# Design review: a nanobody against ribosomal protein bS16

An arginine on a helix of the target, small ribosomal subunit protein bS16 from Myxococcia, gave this site a positive charge between a nonpolar helical face and a proline-rich loop. The binder was a nanobody, numbered here sequentially along its chain. All structures and effects came from computational assessment of the interface, and none from experiment.

Target sequence: MTTIRLRRSGGRNEPYYQVVVADSRRARNGRCLEQLGHYAPRGSKSFAIDRERLAFWVQRGARLSRTVAELVARHPAPTEAPAASAAPAAQG

Starting nanobody: EVQLVESGGGLVQAGGSLRLSCAASGSVSNILFMGWYRQAPGKQRVVVASILNGGDTYYSNSVKGRFTISRDNAKNTVYLQMNSLKPEDTAVYYCWLEKLGGPAYWGQGTQVTVSS

This is the structural model for those sequences.
Amino acid sequence: MTTIRLRRSGGRNEPYYQVVVADSRRARNGRCLEQLGHYAPRGSKSFAIDRERLAFWVQRGARLSRTVAELVARHPAPTEAPAASAAPAAQG
Amino acid sequence: EVQLVESGGGLVQAGGSLRLSCAASGSVSNILFMGWYRQAPGKQRVVVASILNGGDTYYSNSVKGRFTISRDNAKNTVYLQMNSLKPEDTAVYYCWLEKLGGPAYWGQGTQVTVSS
């Protein structure tokens, strides 16, 4: 089973994670199939993921770990402008 | 392009329940997530619950055990059953849909107010 999960790479006081595609039959800290992004929960508090490559793997049956699913949901993709009815000027 | 229409918000006393609905129309193929965000006054919009294509669900810790997300694939509708409501659940709740590879789409929002 292919999963998309975090792999820790930061030091003890500076946690930093890679978002990786891994085969569940291989060692957790061994070779990954692809690196999709990164997550820095402290310091810059940044999260980045290649959504095109995420889509590629999900379409082929990859499952997101709970933590990766939470991160993707918290950092939504860029949106198209809201439909005109969704943004009345008065509420805006 | 996708349109999202929310319903079900309102005023309720603490301990009460509400059920939110969000109907999606338009180009509703290749969905990664559907779900709900909320924005309390003066706060950032934050995820409340999501449901992945395939049925896996996620809930924020503040709503686990109280809220349930579900999806009716035939109607392209997502629901949020909100039980045991607390004043801190007061917010505008937004339906949200993200396609594989993007983009994301948002509803207009529905106000939920929980009085003590």
């Amino acid at each position: 089973m292919t999963t998309i999960r975090l792999r820790r790479s930061g030091g003890r006081n500076e946690p930093y994670y890679q978002v990786v595609v891994a085969d569940s039959r291989r060692a957790r800290n061994g070779r990954c199939l692809e690196q999709l992004g990164h997550y820095a929960p402290r310091g810059s508090k940044s999260f980045a993921i290649d959504r095109e490559r995420l889509a590629f793997w999900v379409q082929r049956g990859a499952r997101l770990s709970r933590t990766v699913a939470e991160l993707v949901a918290r950092h939504p993709a860029p949106t198209e402008a809201p439909a005109a009815s969704a943004a009345p000027a008065a509420q805006g | 392009e996708v349109q999202l229409v929310e319903s079900g918000g309102g005023l309720v006393q603490a301990g009460g329940s509400l059920r939110l609905s969000c109907a999606a129309s338009g180009s509703v193929s290749n969905i990664l997530f559907m779900g709900w965000y909320r924005q309390a006054p003066g706060k950032q919009r934050v995820v409340v619950a999501s449901i992945l294509n395939g049925g896996d669900t996620y809930y924020s810790n503040s709503v686990k055990g109280r809220f349930t997300i579900s999806r009716d694939n035939a109607k392209n509708t997502v629901y949020l059953q909100m039980n045991s409501l607390k004043p801190e659940d007061t917010a505008v709740y937004y339906c949200w849909l993200e396609k594989l590879g993007g983009p994301a789409y948002w509803g207009q929002g529905t106000q939920v107010t929980v009085s003590s």

In the starting model that arginine, R51, formed a salt bridge with E98 in the binder's CDR3. Binder L100 lay against the target helix at A55, V58 and Q59, while binder P103 and A104 followed the target loop from A77 to E80. In CDR2, D56 paired with target R63.

## CDR3 and its neighbours along the helix and loop

Round 1 combined L32F and E98L, and predicted affinity fell. Binder L32 had only grazed target L54, V58 and V72, whereas E98 had held both the R51 salt bridge and a hydrogen bond to the target backbone at A77. Leucine's side chain can make neither, a plausible cause, but the variant could not be placed reliably and the two replacements were not separated.

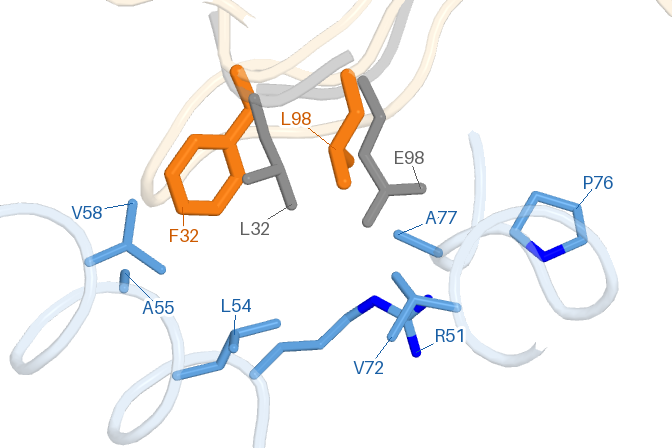
E98L and L32F overlaid on the earlier pose near target R51, V58, V72 and A77, with old side chains gray, new ones orange and target residues blue. Throughout, dashed lines are the polar contacts of just the one model drawn; some don't hold up in repeat predictions, and the text doesn't count them.

Round 2, with W96F and Y105I, came out behind in the prediction. Binder W96 had rested on target A73, and Y105 had brushed target E80. Both side chains became smaller, but with no dependable model of the complex, neither could be singled out.

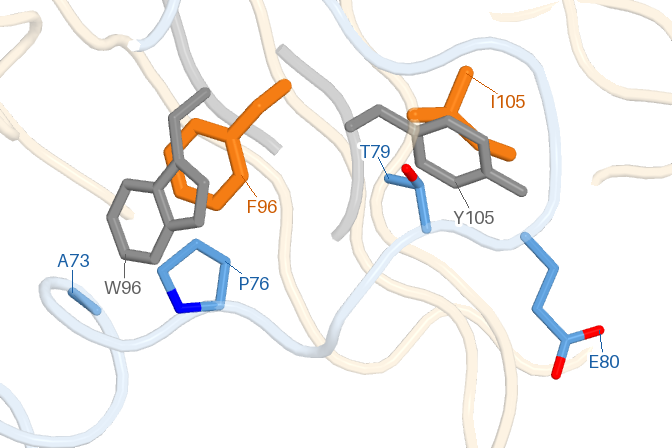
W96F and Y105I beside target A73, P76, T79 and E80.

In round 3, E98H was tested alone, and computed binding went down. No clear pose emerged. Histidine is mostly uncharged and cannot stand in for a carboxylate opposite target R51, which suggests that the acid at binder position 98 mattered.

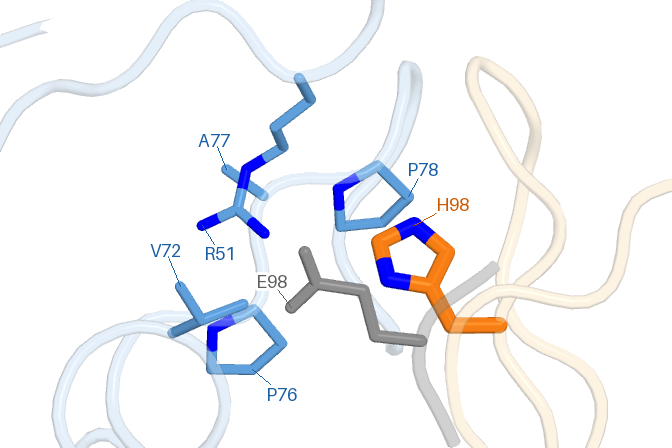
E98H with target R51, V72 and P76 to P78.

G101N, in round 4, ranked lower. The glycine had made only glancing contact with target R51, E52 and A55, and the variant's placement was uncertain. A side chain may have crowded the helix, or CDR3 may have needed glycine's backbone freedom.

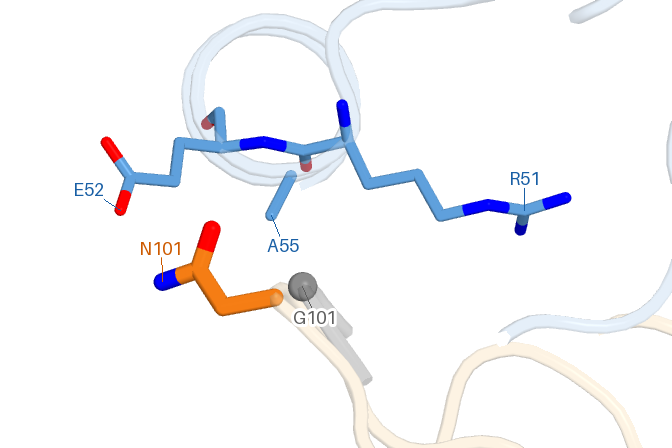
G101N next to target R51, E52 and A55.

Round 5 introduced A104V, and predicted affinity fell. The alanine had sat against target A77 while its backbone hydrogen-bonded to target P78 and T79. Branched valine may have hindered that close approach, though there was no reliable pose to confirm it. The starting nanobody remained the best design so far.

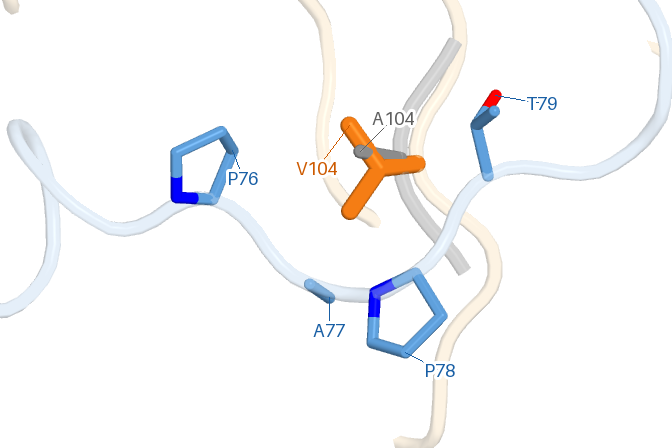
A104V overlaid on the earlier pose along target P76 to T79.

## The helical faces opposite the three CDRs

Round 6 paired F33M with N53H and came out ahead in the prediction, becoming the best design so far. Binder F33 had touched target V72, and the more flexible methionine reached both V72 and A73. Binder position 53 had no stable contact before or after, while binder Y58 shifted from target E70 to R66. A better methionine fit is plausible, but the gain belonged to the pair.

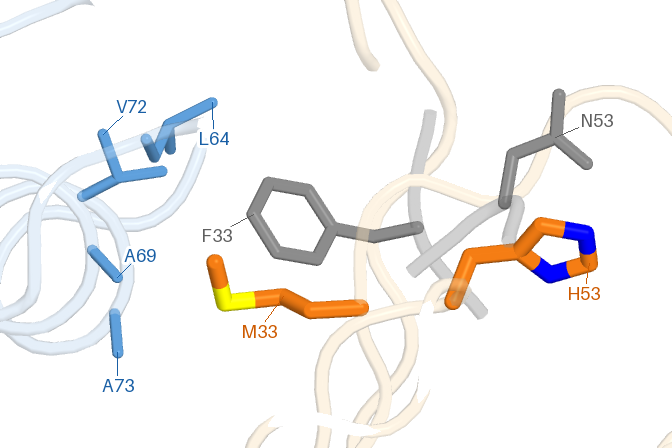
F33M and N53H with target L64, A69, V72 and A73.

With L100I in round 7, computed binding went down sharply. Leucine had fitted against target A55, V58 and Q59, and its isomer gave no trustworthy pose. Since isoleucine is similarly nonpolar but branches nearer the backbone, shape appeared to matter here.

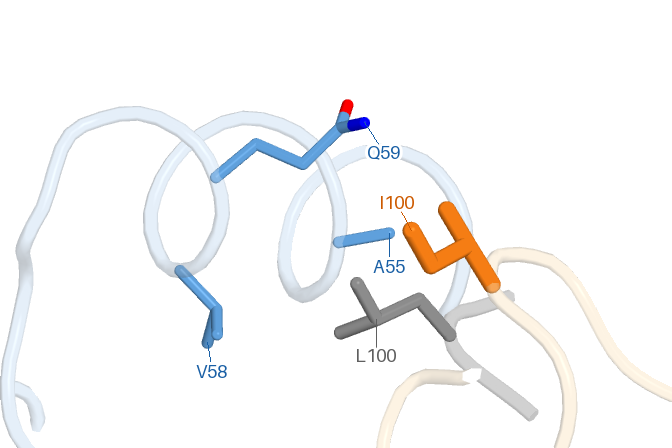
L100I facing target A55, V58 and Q59.

Round 8 brought Y58R and G102N, and the design ranked far lower. Binder Y58 had leaned on target R66 and A69, while G102 had skimmed target A77. Arginine may have been repelled by R66, or asparagine may have strained CDR3; the complex was too uncertain to tell.

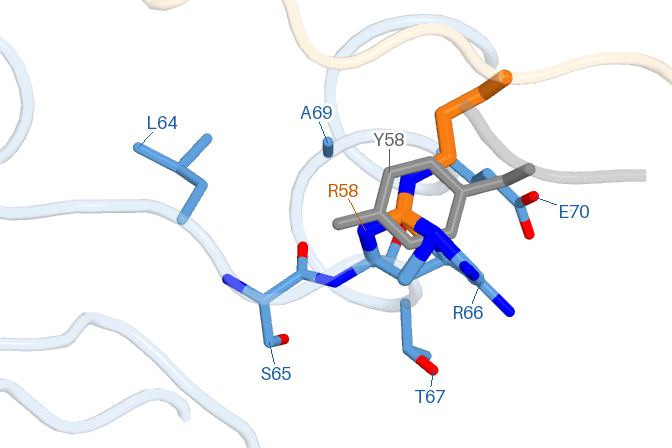
Y58R near target R66, A69 and E70.

L100D followed in round 9, and predicted affinity fell steeply. No convincing pose was found. Leucine had covered the largely nonpolar patch of target A55, V58 and Q59, where a short, charged aspartate would be expected to lose packing and be costly to bury.

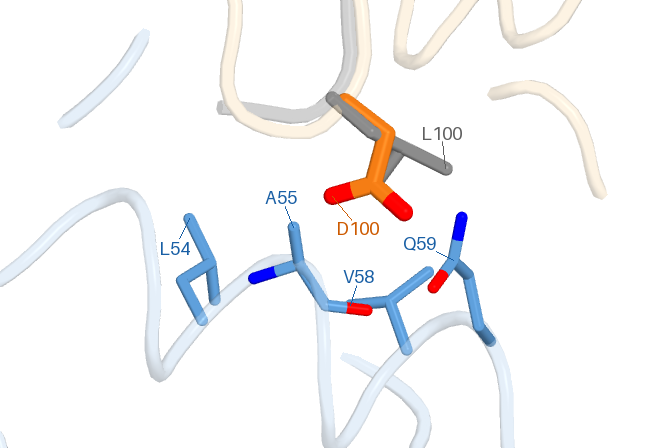
L100D overlaid on the earlier pose beside target L54, A55, V58 and Q59.

Round 10 combined L52V and G102N and came out far behind in the prediction. Binder L52 had contacted target A69, G102 had hardly reached target A77, and the variant had no settled placement. G102N had now featured in two large losses, which made it a suspect without isolating it.

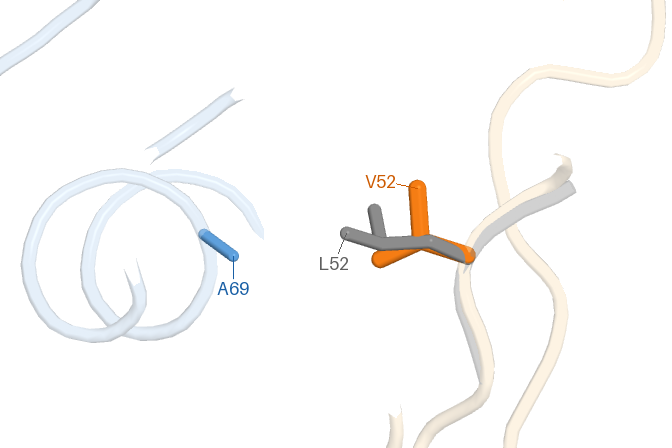
L52V overlaid on the earlier pose next to target A69.

## The backbone of the proline-rich loop

Round 11 tried A104S, and predicted affinity rose, so serine was carried forward. Alanine's packing against target A77 gave way to a hydrogen bond with that residue's backbone. The backbone pairing with target P78 persisted, a bond to T79 was present, and binder Y58 regained target E70. Unlike valine, serine probably stayed small enough to fit while offering the loop a polar partner.

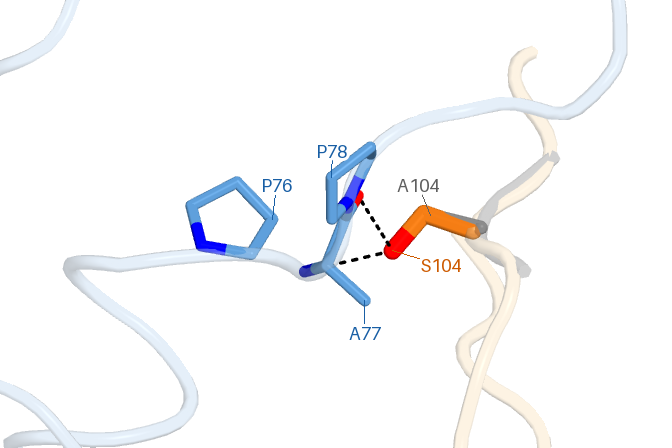
A104S with target P76, A77 and P78, the old binder overlaid on the new pose.

## CDR2 and the base of CDR3

Round 12 made L52D, and computed binding went up, giving a new best design so far. Leucine had nestled against target L64 and A69, which aspartate scarcely touched, but binder H53 now met target V58. That neighbouring adjustment may have outweighed the lost packing, since the aspartate's own contacts did not explain the gain.

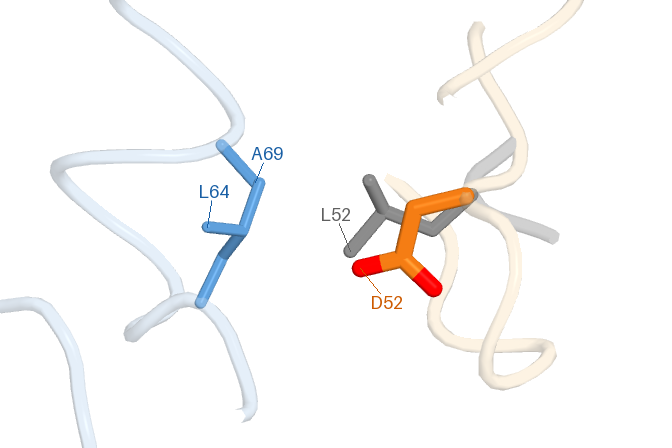
L52D beside target L64 and A69.

Y58N and W96L, made together in round 13, ranked higher, and both were kept. Binder N58 touched target E70 as tyrosine had, and L96 retained target P76 but gave up A73. Binder M33 also lost target A69 and V72, and binder W106 lost target P76. These losses did not account for the improvement, and neither replacement could be credited alone.

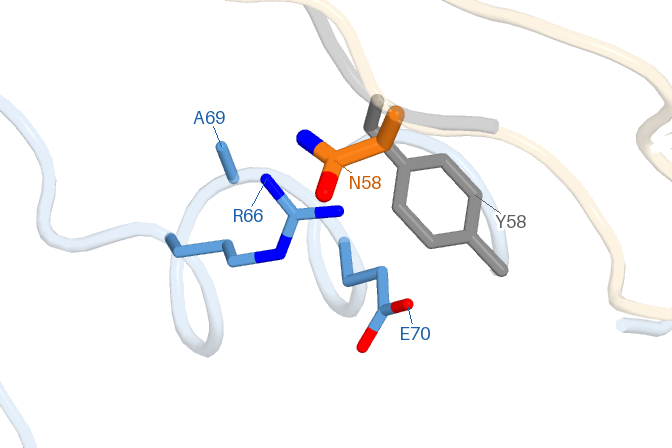
Y58N with target R66, A69 and E70.

In round 14, L96I came out behind in the prediction, and leucine stayed. Both isomers lay against target P76, so the contacts offered no explanation. Branching close to the backbone may have suited the base of CDR3 less well.

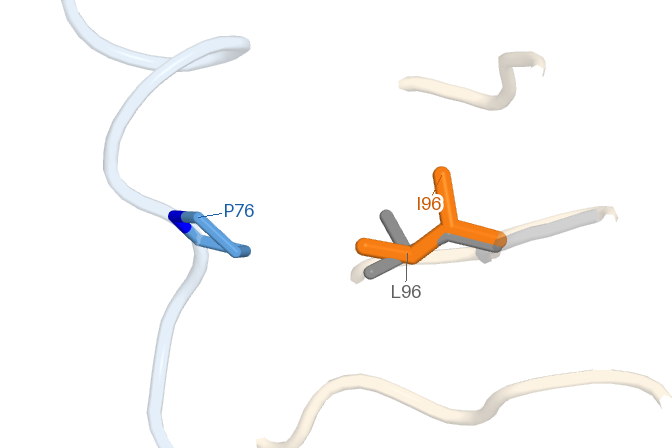
L96I next to target P76.

T57V left computed binding about level in round 15 and was not adopted. Threonine had grazed target R66, whereas the valine variant made a backbone hydrogen bond to it. Binder P103 meanwhile lost its contact with target E80, so the two effects may have cancelled.

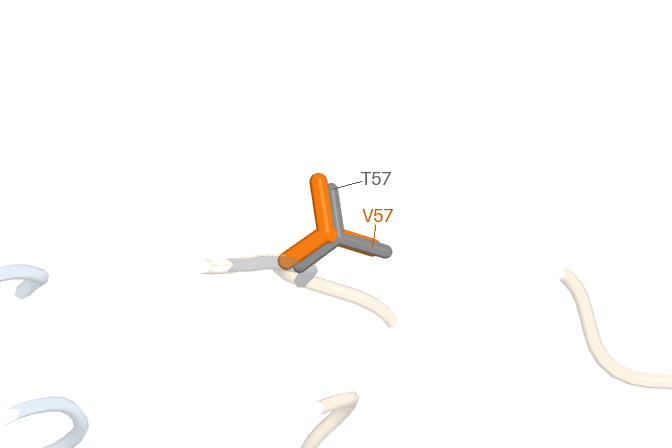
T57V, with no target residue near enough to be drawn.

Round 16 tested H53D, and predicted affinity fell by a wide margin. Histidine had been resting on target V58, and the aspartate variant could not be positioned with confidence. A carboxylate is a poor partner for valine, and it would also have added negative charge near binder D52 and D56. Either could have contributed.

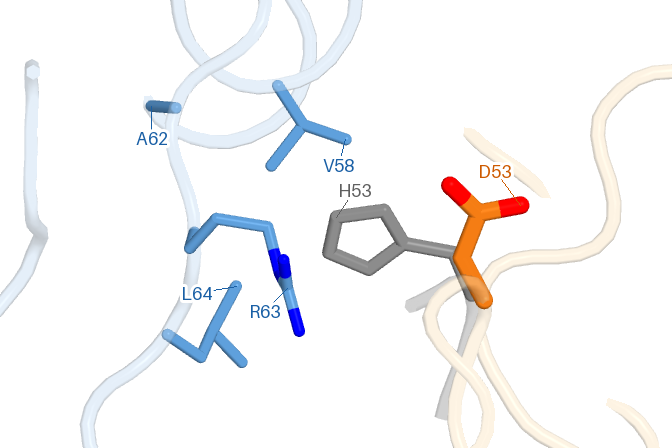
H53D overlaid on the earlier pose near target V58, A62, R63 and L64.

L96G ranked about the same in round 17, leaving the best design so far unchanged. Glycine lost the contact with target P76, but binder M33 recovered target A69 and V72, and binder E98 added packing against target R51. The side chain at position 96 thus seemed dispensable, perhaps because its neighbours could settle closer without it.

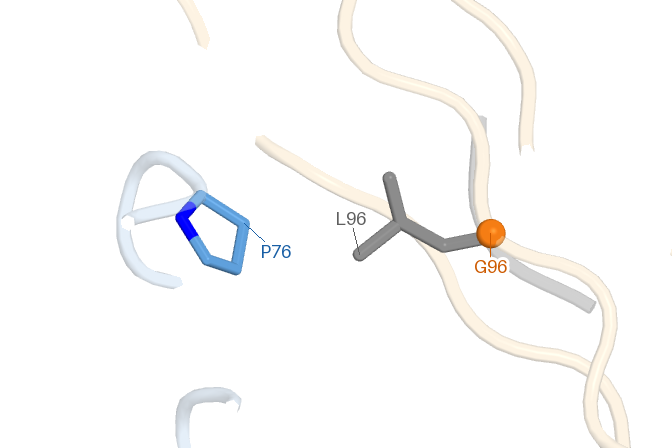
L96G beside target P76.

## Positions facing target E70 and the loop from A77 to E80

Round 18 joined N58K with S104Q, and computed binding went down heavily. Binder N58 had touched target E70, and S104 had been hydrogen-bonded to the target backbone at A77 and P78. Lysine could in principle pair with E70, but no reliable pose emerged. Glutamine being too large would fit the earlier valine result, although this round did not isolate it.

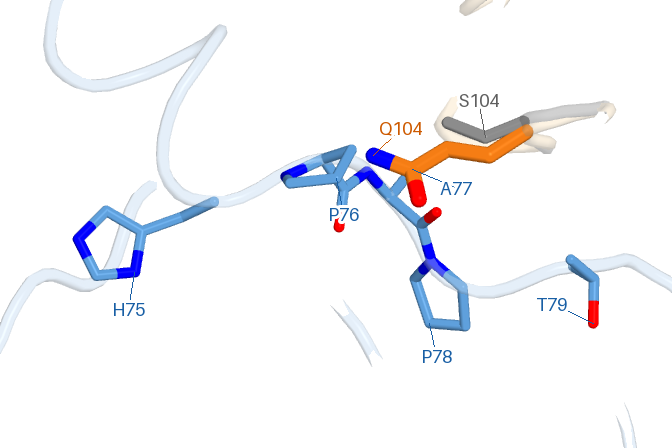
S104Q overlaid on the earlier pose along target H75 to T79.

Round 19, with G102E and Y105I, ranked lower and was set aside. Glutamate only skimmed target A77, as glycine had, while isoleucine lost tyrosine's faint contact with target E80. Such small differences explained little. Every replacement at binder positions 102 and 105 had accompanied a loss, but none was tested alone.

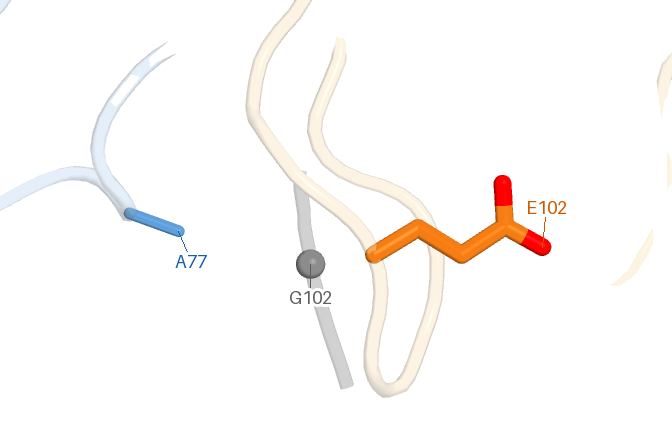
G102E next to target A77.

## The whole interface

The best design overall came from round 13 and ranked far higher than the start in the prediction. It carried F33M, L52D, N53H, Y58N, W96L and A104S.

Final nanobody: EVQLVESGGGLVQAGGSLRLSCAASGSVSNILMMGWYRQAPGKQRVVVASIDHGGDTNYSNSVKGRFTISRDNAKNTVYLQMNSLKPEDTAVYYCLLEKLGGPSYWGQGTQVTVSS

Its interface was modelled with confidence and extended into the framework. Binder Y37 hydrogen-bonded to the backbone of target A73 and touched A90, while binder Q44 and R45 met target Q91 through packing and a backbone hydrogen bond, respectively.

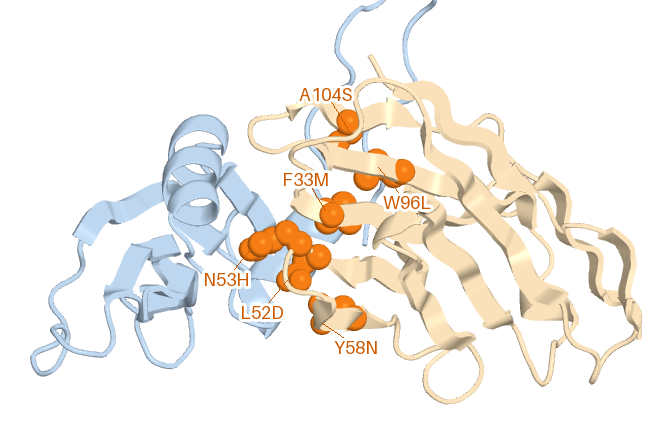
The final complex, with the target pale blue, the binder pale orange and side chains that differ from the start as orange spheres.

In CDR3, the predictions favored glutamate at 98 opposite target R51, leucine at 100 against target A55 and V58, and a small residue at 104, preferably serine, along the target backbone at A77 and P78. Position 96 needed little bulk, with leucine and glycine about equal. Binder P103 covered target T79 and E80, and binder D56 kept its salt bridge with target R63, though neither was varied.

In CDR2, they favored histidine over aspartate at 53, against target V58, and aspartate over leucine at 52. Binder M33 on target A73 and binder N58 on target E70 were supported only as members of paired replacements.

The predictions argued against removing the acid at binder position 98, placing aspartate at 53 or 100, and using side chains that branch next to the backbone at 96, 100 or 104. They also favored keeping binder G101 and, on the weaker evidence of paired replacements, G102 and Y105.